An asparagine in a loop of the bacterial BolA-like protein, our target, is the landmark of this site: the starting antibody Fv both packs against it and reaches it with a backbone hydrogen bond.

Target sequence: MQASDIKQLIEAGLINCTAFVEGEDGVHFTATVITPEFAGKNRIQKQQMVYATLGNLIHDGTIHALSLRTLTPEEWQN

Starting Fv: VH: QVQLVQSGAEVKKPGASVKVSCKASGYTSTNLLMNWMRQAPGQGLEWMGWINLLAGTTKYADKFQGRVTFTLDTSISTAYMELSRLRSDDTAVYYCARTLSNSYAFGYWGQGTLVTVSS VL: DVVMTQSPLSLPVTLGQPASISCRSSQSLVNIKGETDLHWYLQKPGQSPQLLIYKLSNRASGVPDRFSGSGSGTDFTLKISRVEAEDVGVYYCMQGLQYPFTFGQGTKLEIK

Here is the predicted structure of the unmutated complex.
Amino acid sequence: MQASDIKQLIEAGLINCTAFVEGEDGVHFTATVITPEFAGKNRIQKQQMVYATLGNLIHDGTIHALSLRTLTPEEWQN
Amino acid sequence: QVQLVQSGAEVKKPGASVKVSCKASGYTSTNLLMNWMRQAPGQGLEWMGWINLLAGTTKYADKFQGRVTFTLDTSISTAYMELSRLRSDDTAVYYCARTLSNSYAFGYWGQGTLVTVSS
Amino acid sequence: DVVMTQSPLSLPVTLGQPASISCRSSQSLVNIKGETDLHWYLQKPGQSPQLLIYKLSNRASGVPDRFSGSGSGTDFTLKISRVEAEDVGVYYCMQGLQYPFTFGQGTKLEIK
């Protein structure tokens, strides 16, 4: 699994979304995800929204770990 | 080059279901979504939702939530749209389409499938 | 839902003359990257829609340069500098910013 694949999945599943994904080992990834859809959501809700874009890839072990930073566009600018 | 070939026209009675297939050739990591639209006779286009061809995740327009199901058979590169509890106002041409890249511009369209719902 | 309003709904044009189709959205179509998620399609008689213009002003592959798109965040225009017989059909604008994705009503272009 490549970081670019995870970026595409996240951006396809969340509207008006930009994601920056890193993961040199192909199984442990970090992602910064920016979308207005996060407005009014708590940290757990935002994480669930990102995980939902990935289907079974975390559950089946294709992605061992995904560390998330979940921001609205306003939070990203500040 | 992406090509999309859909199943043939169907005639259904109210209350039945219809399943339309869309066979894809060509795929890249940048056009992951198979979208579905419909067009009633003499009318405009209406978006129904998408299925992600890599993750199998779906998004349905609220209007169709609970009546439409998108599925995928990756072994034959085919996506399916099933619409249940058909009504006469579901008579339309149904299209599959894929995005041009990670935008929602639909660059590749199937030829359309006419579904006629009549008693 | 974002409402997309086209005008005119019917557009008779003389061959070789320019044509202009307007589209207005009920809210801004500018995304967080500063791009405008407004797209134009042509549906020729008996055919599937085909993409003409994406993200406001980008011509899709194979689309002649007589087609151009322009606009602001809510007011958009498709121009055909010189109408040819193959341009006959129904033109749709579409927004790709917010679910559900929505189309304008269509503009039927016909040759006088």

Antibody residues carry H: or L: for the heavy or light chain, target residues have no prefix, and numbering runs sequentially along each chain. The light chain covers that asparagine, Asn16, and its neighbor Ile15, while the heavy chain lies along the helix bearing Gln8, Leu9, Ala12 and Gly13. Every structure, gain, loss and tie here is computed rather than measured.

Round 1 tries L:Asn31Gln in CDR-L1, where the asparagine just grazes Asn16. The predicted verdict is a large loss. The variant cannot be placed reliably on the target, which suggests that the longer, more flexible amide fits this spot poorly.

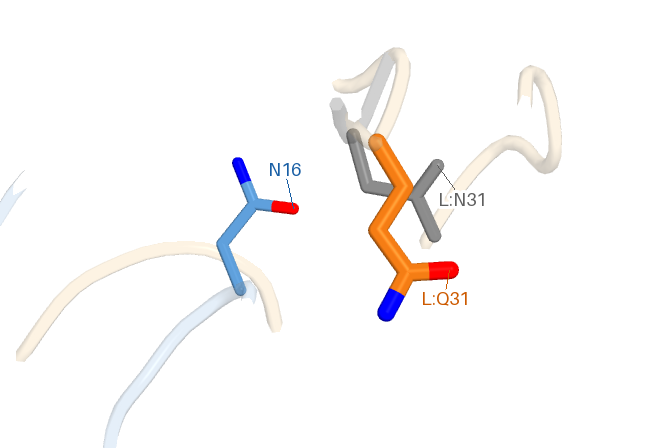
L:Asn31Gln beside Asn16, with the old side chain in gray, the new one in orange and the target in blue. The close-ups each come from a single predicted structure, whose polar contacts are dashed; only those that persist from model to model count as bonds in the text.

Round 2 makes H:Asn31Glu at a CDR-H1 position with no lasting target contact. In silico, this should leave affinity about the same. Glutamate finds no steady partner either, so its charge probably goes unused. The starting design remains the running best.

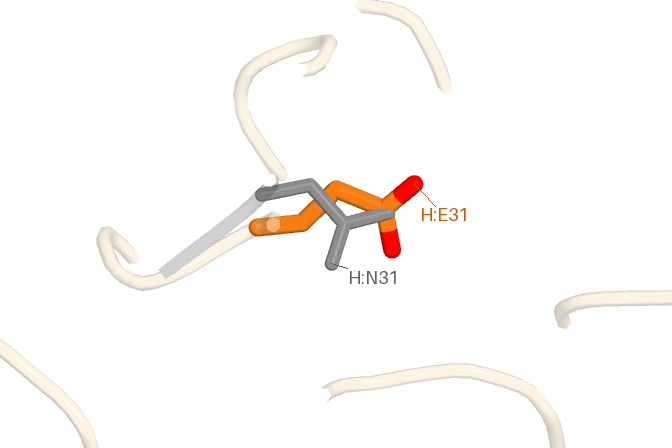
H:Asn31Glu, with no target residue near enough to draw.

Round 3 combines H:Thr30Gln, L:Ile32Gln and L:Gln98Met. H:Thr30 brushes Gln8 and L:Gln98 brushes Ile15, while L:Ile32 makes the backbone hydrogen bond to Asn16 and nestles against Asn16, Cys17, Ile34 and Pro73. Following these mutations, the Fv is predicted to bind much more weakly. No dependable complex emerges. Making the well-packed isoleucine polar is a plausible cause, though none of the three is tested alone.

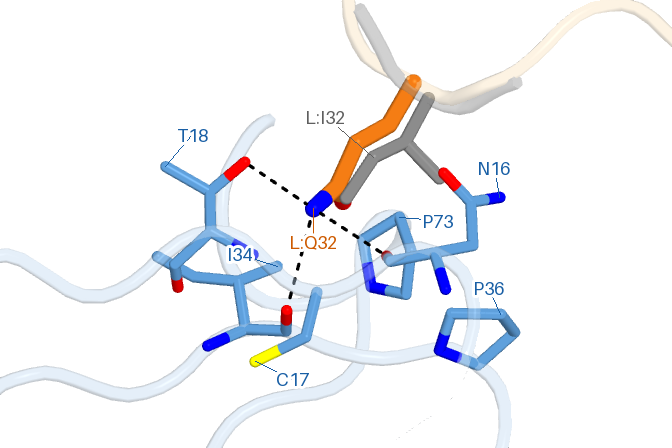
L:Ile32Gln among Asn16, Cys17, Thr18, Ile34, Pro36 and Pro73.

Round 4 brings H:Asn102Ile to CDR-H3, where the asparagine skims Glu11. Relative to the running best, modelled binding is essentially unchanged. Isoleucine only brushes Gln8 and Glu11, polar neighbors that probably offer it little, and it is not kept.

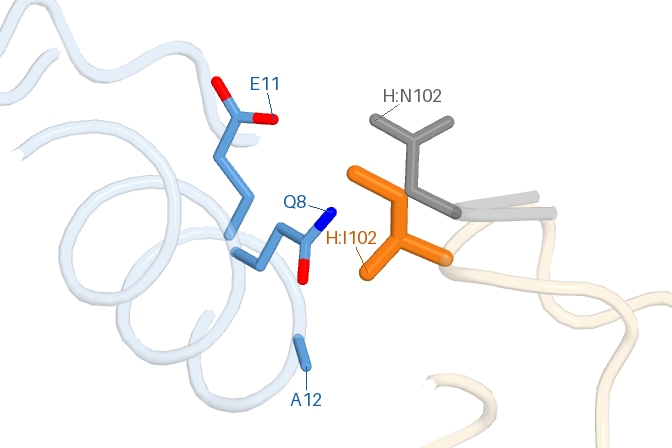
H:Asn102Ile near Gln8, Glu11 and Ala12.

Round 5 tests H:Thr57Val in CDR-H2, where threonine lightly touches Ala52, Thr53 and Gly55. This variant is a keeper, predicted to bind better, and becomes the running best. Valine retains those faint contacts and adds one with Leu54. Trading a hydroxyl for a methyl preserves the shape and may suit this fairly nonpolar patch.

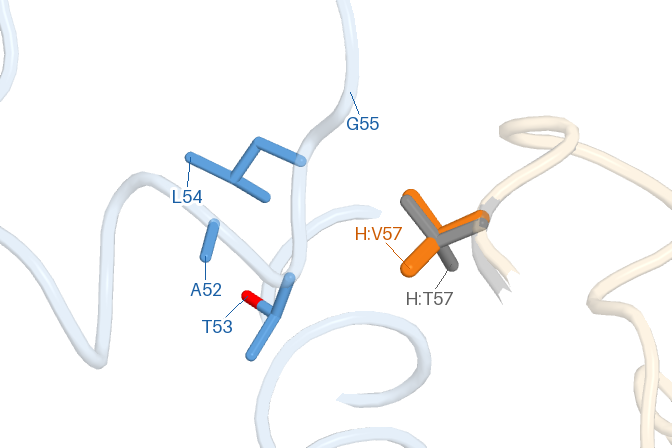
H:Thr57Val beside Ala52, Thr53, Leu54 and Gly55.

Round 6 joins H:Leu32Ile, H:Asn52Tyr and L:Leu97Ile. H:Leu32 rests on Gln8 and Leu9, H:Asn52 grazes Leu9 and Ala12, and L:Leu97 leans on Asn16. The computed verdict is a large loss. The binding geometry becomes uncertain. A bulky tyrosine might crowd the helix, but the three effects cannot be separated.

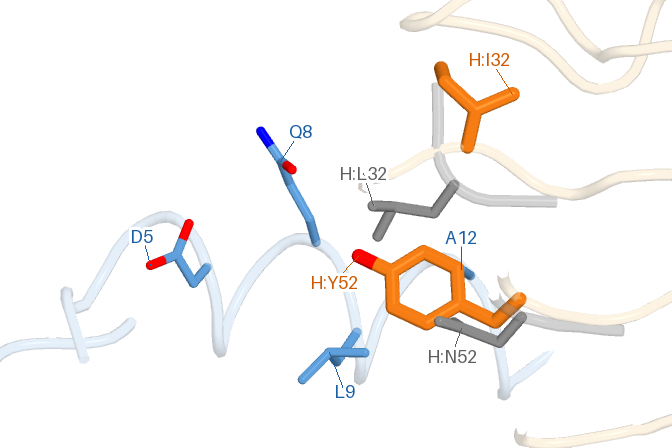
H:Asn52Tyr and H:Leu32Ile, laid onto the earlier pose, near Asp5, Gln8, Leu9 and Ala12.

Round 7 makes L:Leu97Val, shortening the CDR-L3 side chain that lies against Asn16. In silico, this should lower affinity. Valine barely reaches Ile15 and Asn16, and H:Leu32 loses its packing with Gln8. Leucine's reach seems useful here, and it stays.

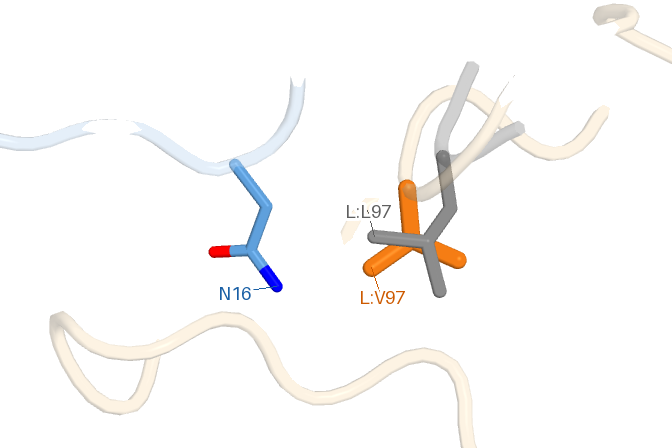
L:Leu97Val next to Asn16.

Round 8 tries L:Asn31Tyr, again replacing the asparagine at the edge of Asn16. Following this mutation, the Fv is expected to bind far more weakly. There is no trustworthy pose to inspect, though the large ring may need more room than the position offers.

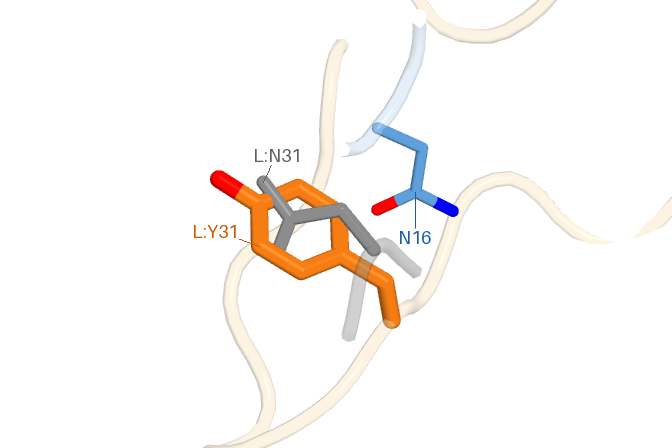
L:Asn31Tyr, laid onto the earlier pose, beside Asn16.

Round 9 returns to the leucine resting on Asn16 with L:Leu97Thr. Relative to the running best, predicted binding deteriorates. Threonine only skims Ile15 and Asn16, and H:Leu32 no longer packs against Leu9. Like valine, it is probably too short to stand in for leucine.

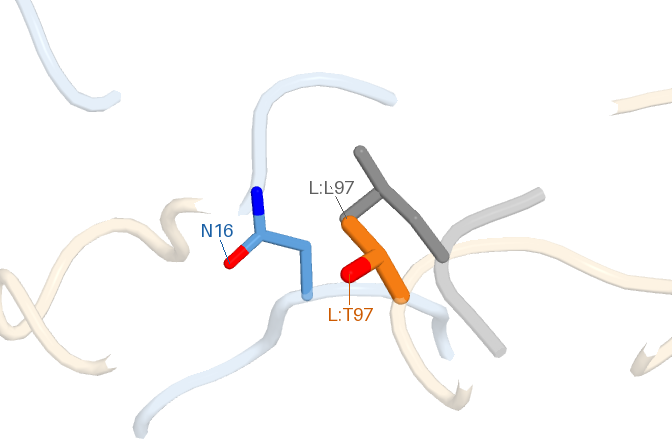
L:Leu97Thr next to Asn16.

Round 10 probes the same Asn16 contact with L:Leu97Gln. This variant is one to drop, with far worse predicted binding. It settles into no convincing pose. Glutamine has ample length, so leucine's shape and nonpolar character probably matter as well as its reach.

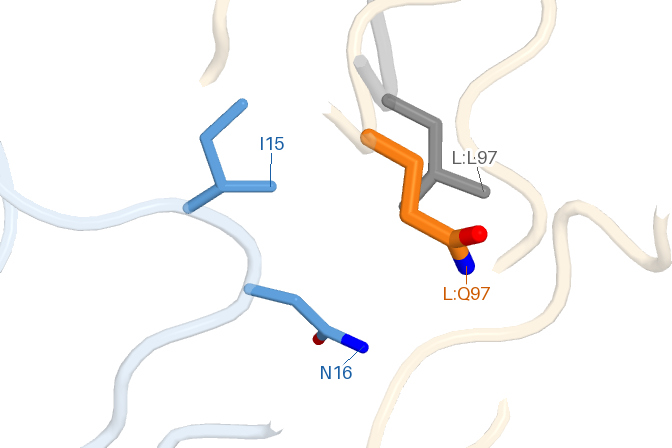
L:Leu97Gln with Ile15 and Asn16.

Round 11 introduces L:Lys33Thr in CDR-L1, where the running best's lysine brushes Cys17 and Thr18. The predicted verdict is a loss. Threonine packs against Thr18, H:Trp50 meets Ala12, and L:Tyr99 hydrogen-bonds to the Ala12 backbone. However, H:Tyr104 and L:Phe101 both let go of Ile15, and L:Ile32 loses Cys17. The lost hydrophobic packing appears to outweigh the gains, which is a reason to look beyond the mutated residue.

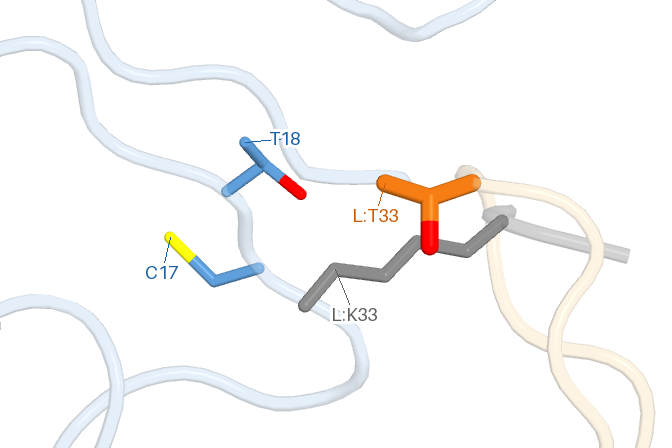
L:Lys33Thr beside Cys17 and Thr18.

Round 12 makes H:Trp50Ile in CDR-H2, where tryptophan lies over Gly13. In silico, this should lower affinity sharply. The complex is no longer well defined. Glycine leaves the helix backbone exposed, and a broad, flat ring can probably cover it as a small branched side chain cannot.

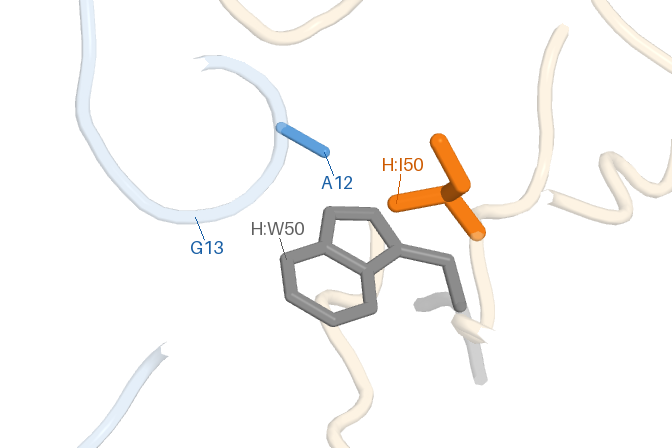
H:Trp50Ile facing Ala12 and Gly13.

Round 13 tries L:Asn31His at the position that grazes Asn16. Following this mutation, the Fv is predicted to bind more strongly and becomes the running best. Histidine packs against Asn16 and Cys17 and hydrogen-bonds to the Cys17 backbone. Stiffer than glutamine and smaller than tyrosine, it may place a polar group well without crowding the loop.

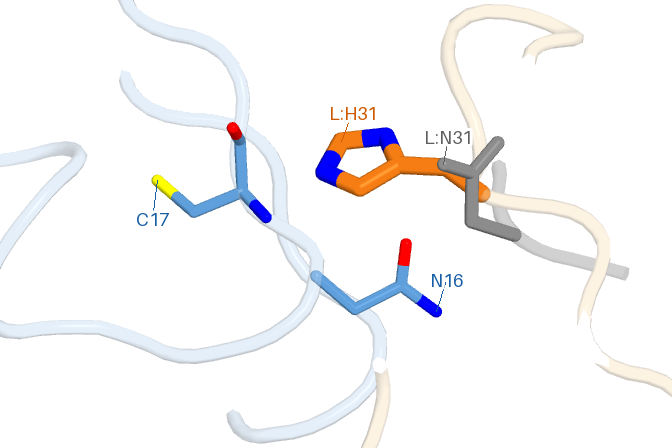
L:Asn31His with Asn16 and Cys17.

Round 14 tests H:Ala55Val in CDR-H2, where alanine makes glancing contact with Leu9, Thr53, Leu54 and Gly55. Relative to the running best, computed binding improves greatly, and the mutation is carried forward. Valine presses against Leu9, Leu54 and Leu57, while L:Lys33 gains a salt bridge with Glu11. The added methyl groups likely fill a hydrophobic hollow among the leucines.

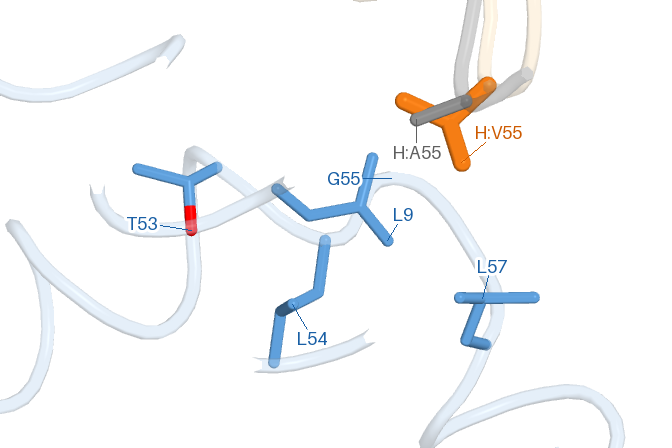
H:Ala55Val among Leu9, Thr53, Leu54, Gly55 and Leu57.

Round 15 combines H:Leu32Ile, L:Leu97Val and L:Phe101Leu. H:Leu32 sits on Gln8 and Leu9, L:Leu97 on Asn16, and L:Phe101 on Ile15. The variant is a keeper, expected to bind better, and takes over as the running best. H:Ile32 adds Ala12 to its partners, whereas L:Val97 only skims Ile15 and Asn16, and L:Leu101 scarcely meets Ile15. Elsewhere, L:Ile32 trades Pro36 for Pro73, and H:Tyr104 loses its hydrogen bond to the Ala12 backbone. Closer helix packing may compensate, but the contacts do not clearly explain the gain, and no single mutation can claim it. Recall that L:Leu97Val alone was unfavorable in an earlier background.

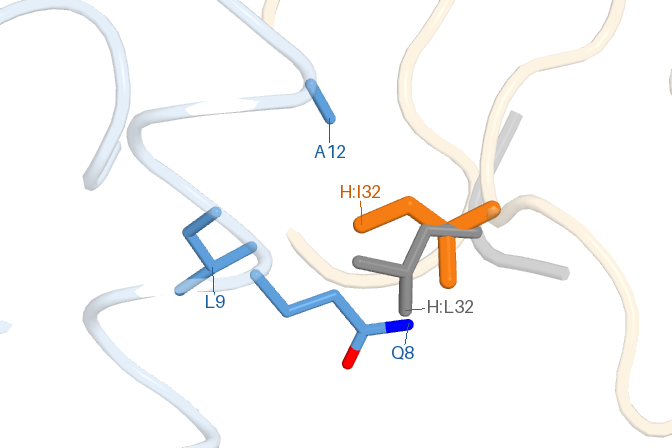
H:Leu32Ile alongside Gln8, Leu9 and Ala12.

Round 16 makes L:His31Asn, restoring the original residue where histidine now rests on Asn16. The computed verdict is neutral, so histidine stays. Asparagine touches Asn16 only lightly, H:Val55 loses its packing with Leu54 and Leu57, and L:Lys33 is no longer near the like-charged Lys7. These shifts may cancel. Histidine also lacks its earlier bond to Cys17 by this stage, so its advantage may depend on its surroundings.

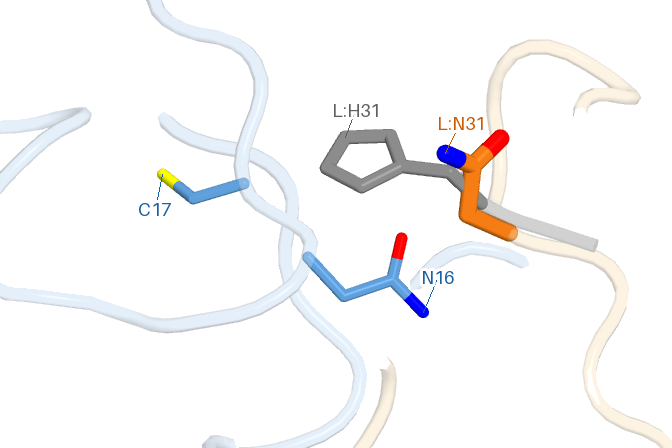
L:His31Asn with Asn16 and Cys17.

Round 17 tries L:Tyr99Phe, removing the hydroxyl from a CDR-L3 tyrosine that lies against Ile15 and Glu37. In silico, this should lower affinity. Phenylalanine keeps Ile15 but loses Glu37, although H:Tyr104 regains its hydrogen bond to the Ala12 backbone. Tyrosine's polar tip probably suits the acidic neighbor, and it is retained.

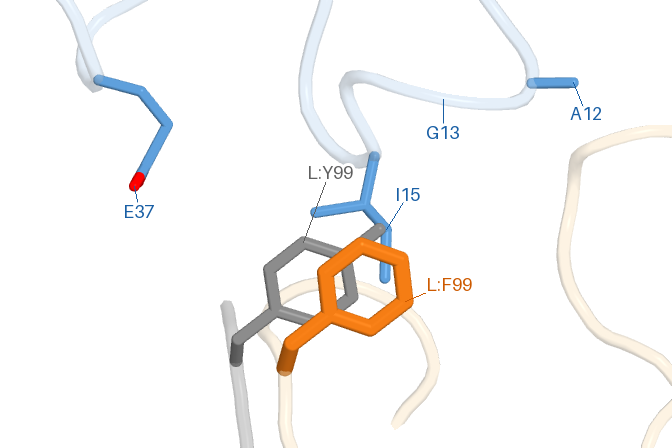
L:Tyr99Phe near Ala12, Gly13, Ile15 and Glu37.

The best design overall comes from round 15 and carries H:Leu32Ile, H:Ala55Val, H:Thr57Val, L:Asn31His, L:Leu97Val and L:Phe101Leu. It is predicted to bind far better than the starting Fv, with a confidently modelled interface.

Final Fv: VH: QVQLVQSGAEVKKPGASVKVSCKASGYTSTNILMNWMRQAPGQGLEWMGWINLLVGVTKYADKFQGRVTFTLDTSISTAYMELSRLRSDDTAVYYCARTLSNSYAFGYWGQGTLVTVSS VL: DVVMTQSPLSLPVTLGQPASISCRSSQSLVHIKGETDLHWYLQKPGQSPQLLIYKLSNRASGVPDRFSGSGSGTDFTLKISRVEAEDVGVYYCMQGVQYPLTFGQGTKLEIK

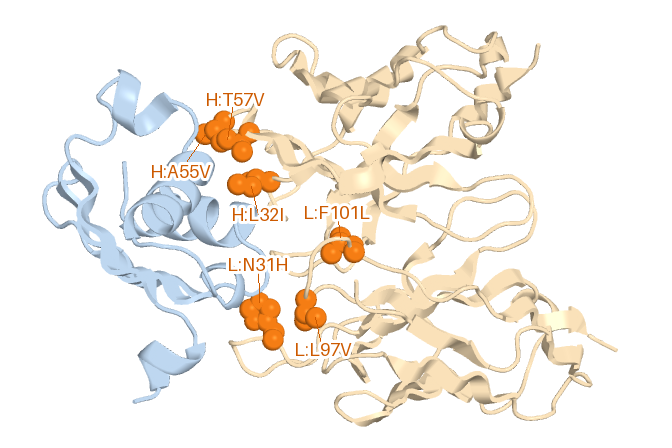
The final complex, with the target in pale blue, the Fv in pale orange and side chains that differ from the start as orange spheres.

For this target, the predictions favor close nonpolar packing from the heavy chain. The clearest gain is H:Val55 among Leu9, Leu54 and Leu57, supported by H:Val57 nearby. Aliphatic H:Ile32, H:Leu33 and H:Leu54 line the helix, broad H:Trp50 covers Gly13, and H:Tyr104 rests on Ile15.

From the light chain, they favor a mix of hydrophobic and polar groups. L:Ile32 packs widely while its backbone bonds to Asn16, positive L:Lys33 reaches Glu11, and L:Tyr99 spans Ile15 and Glu37 with its hydroxyl intact. Position L:31 suits compact, polar histidine or asparagine. Position L:97 prefers leucine when changed alone, and valine succeeds there only alongside other mutations.

The predictions argue against glutamine or tyrosine at L:31, polar residues at L:97, threonine at L:33, phenylalanine at L:99 and isoleucine in place of the broad ring at H:50. Glutamine at L:32 and tyrosine at H:52 also deserve caution, though the evidence against them comes only from combined mutations.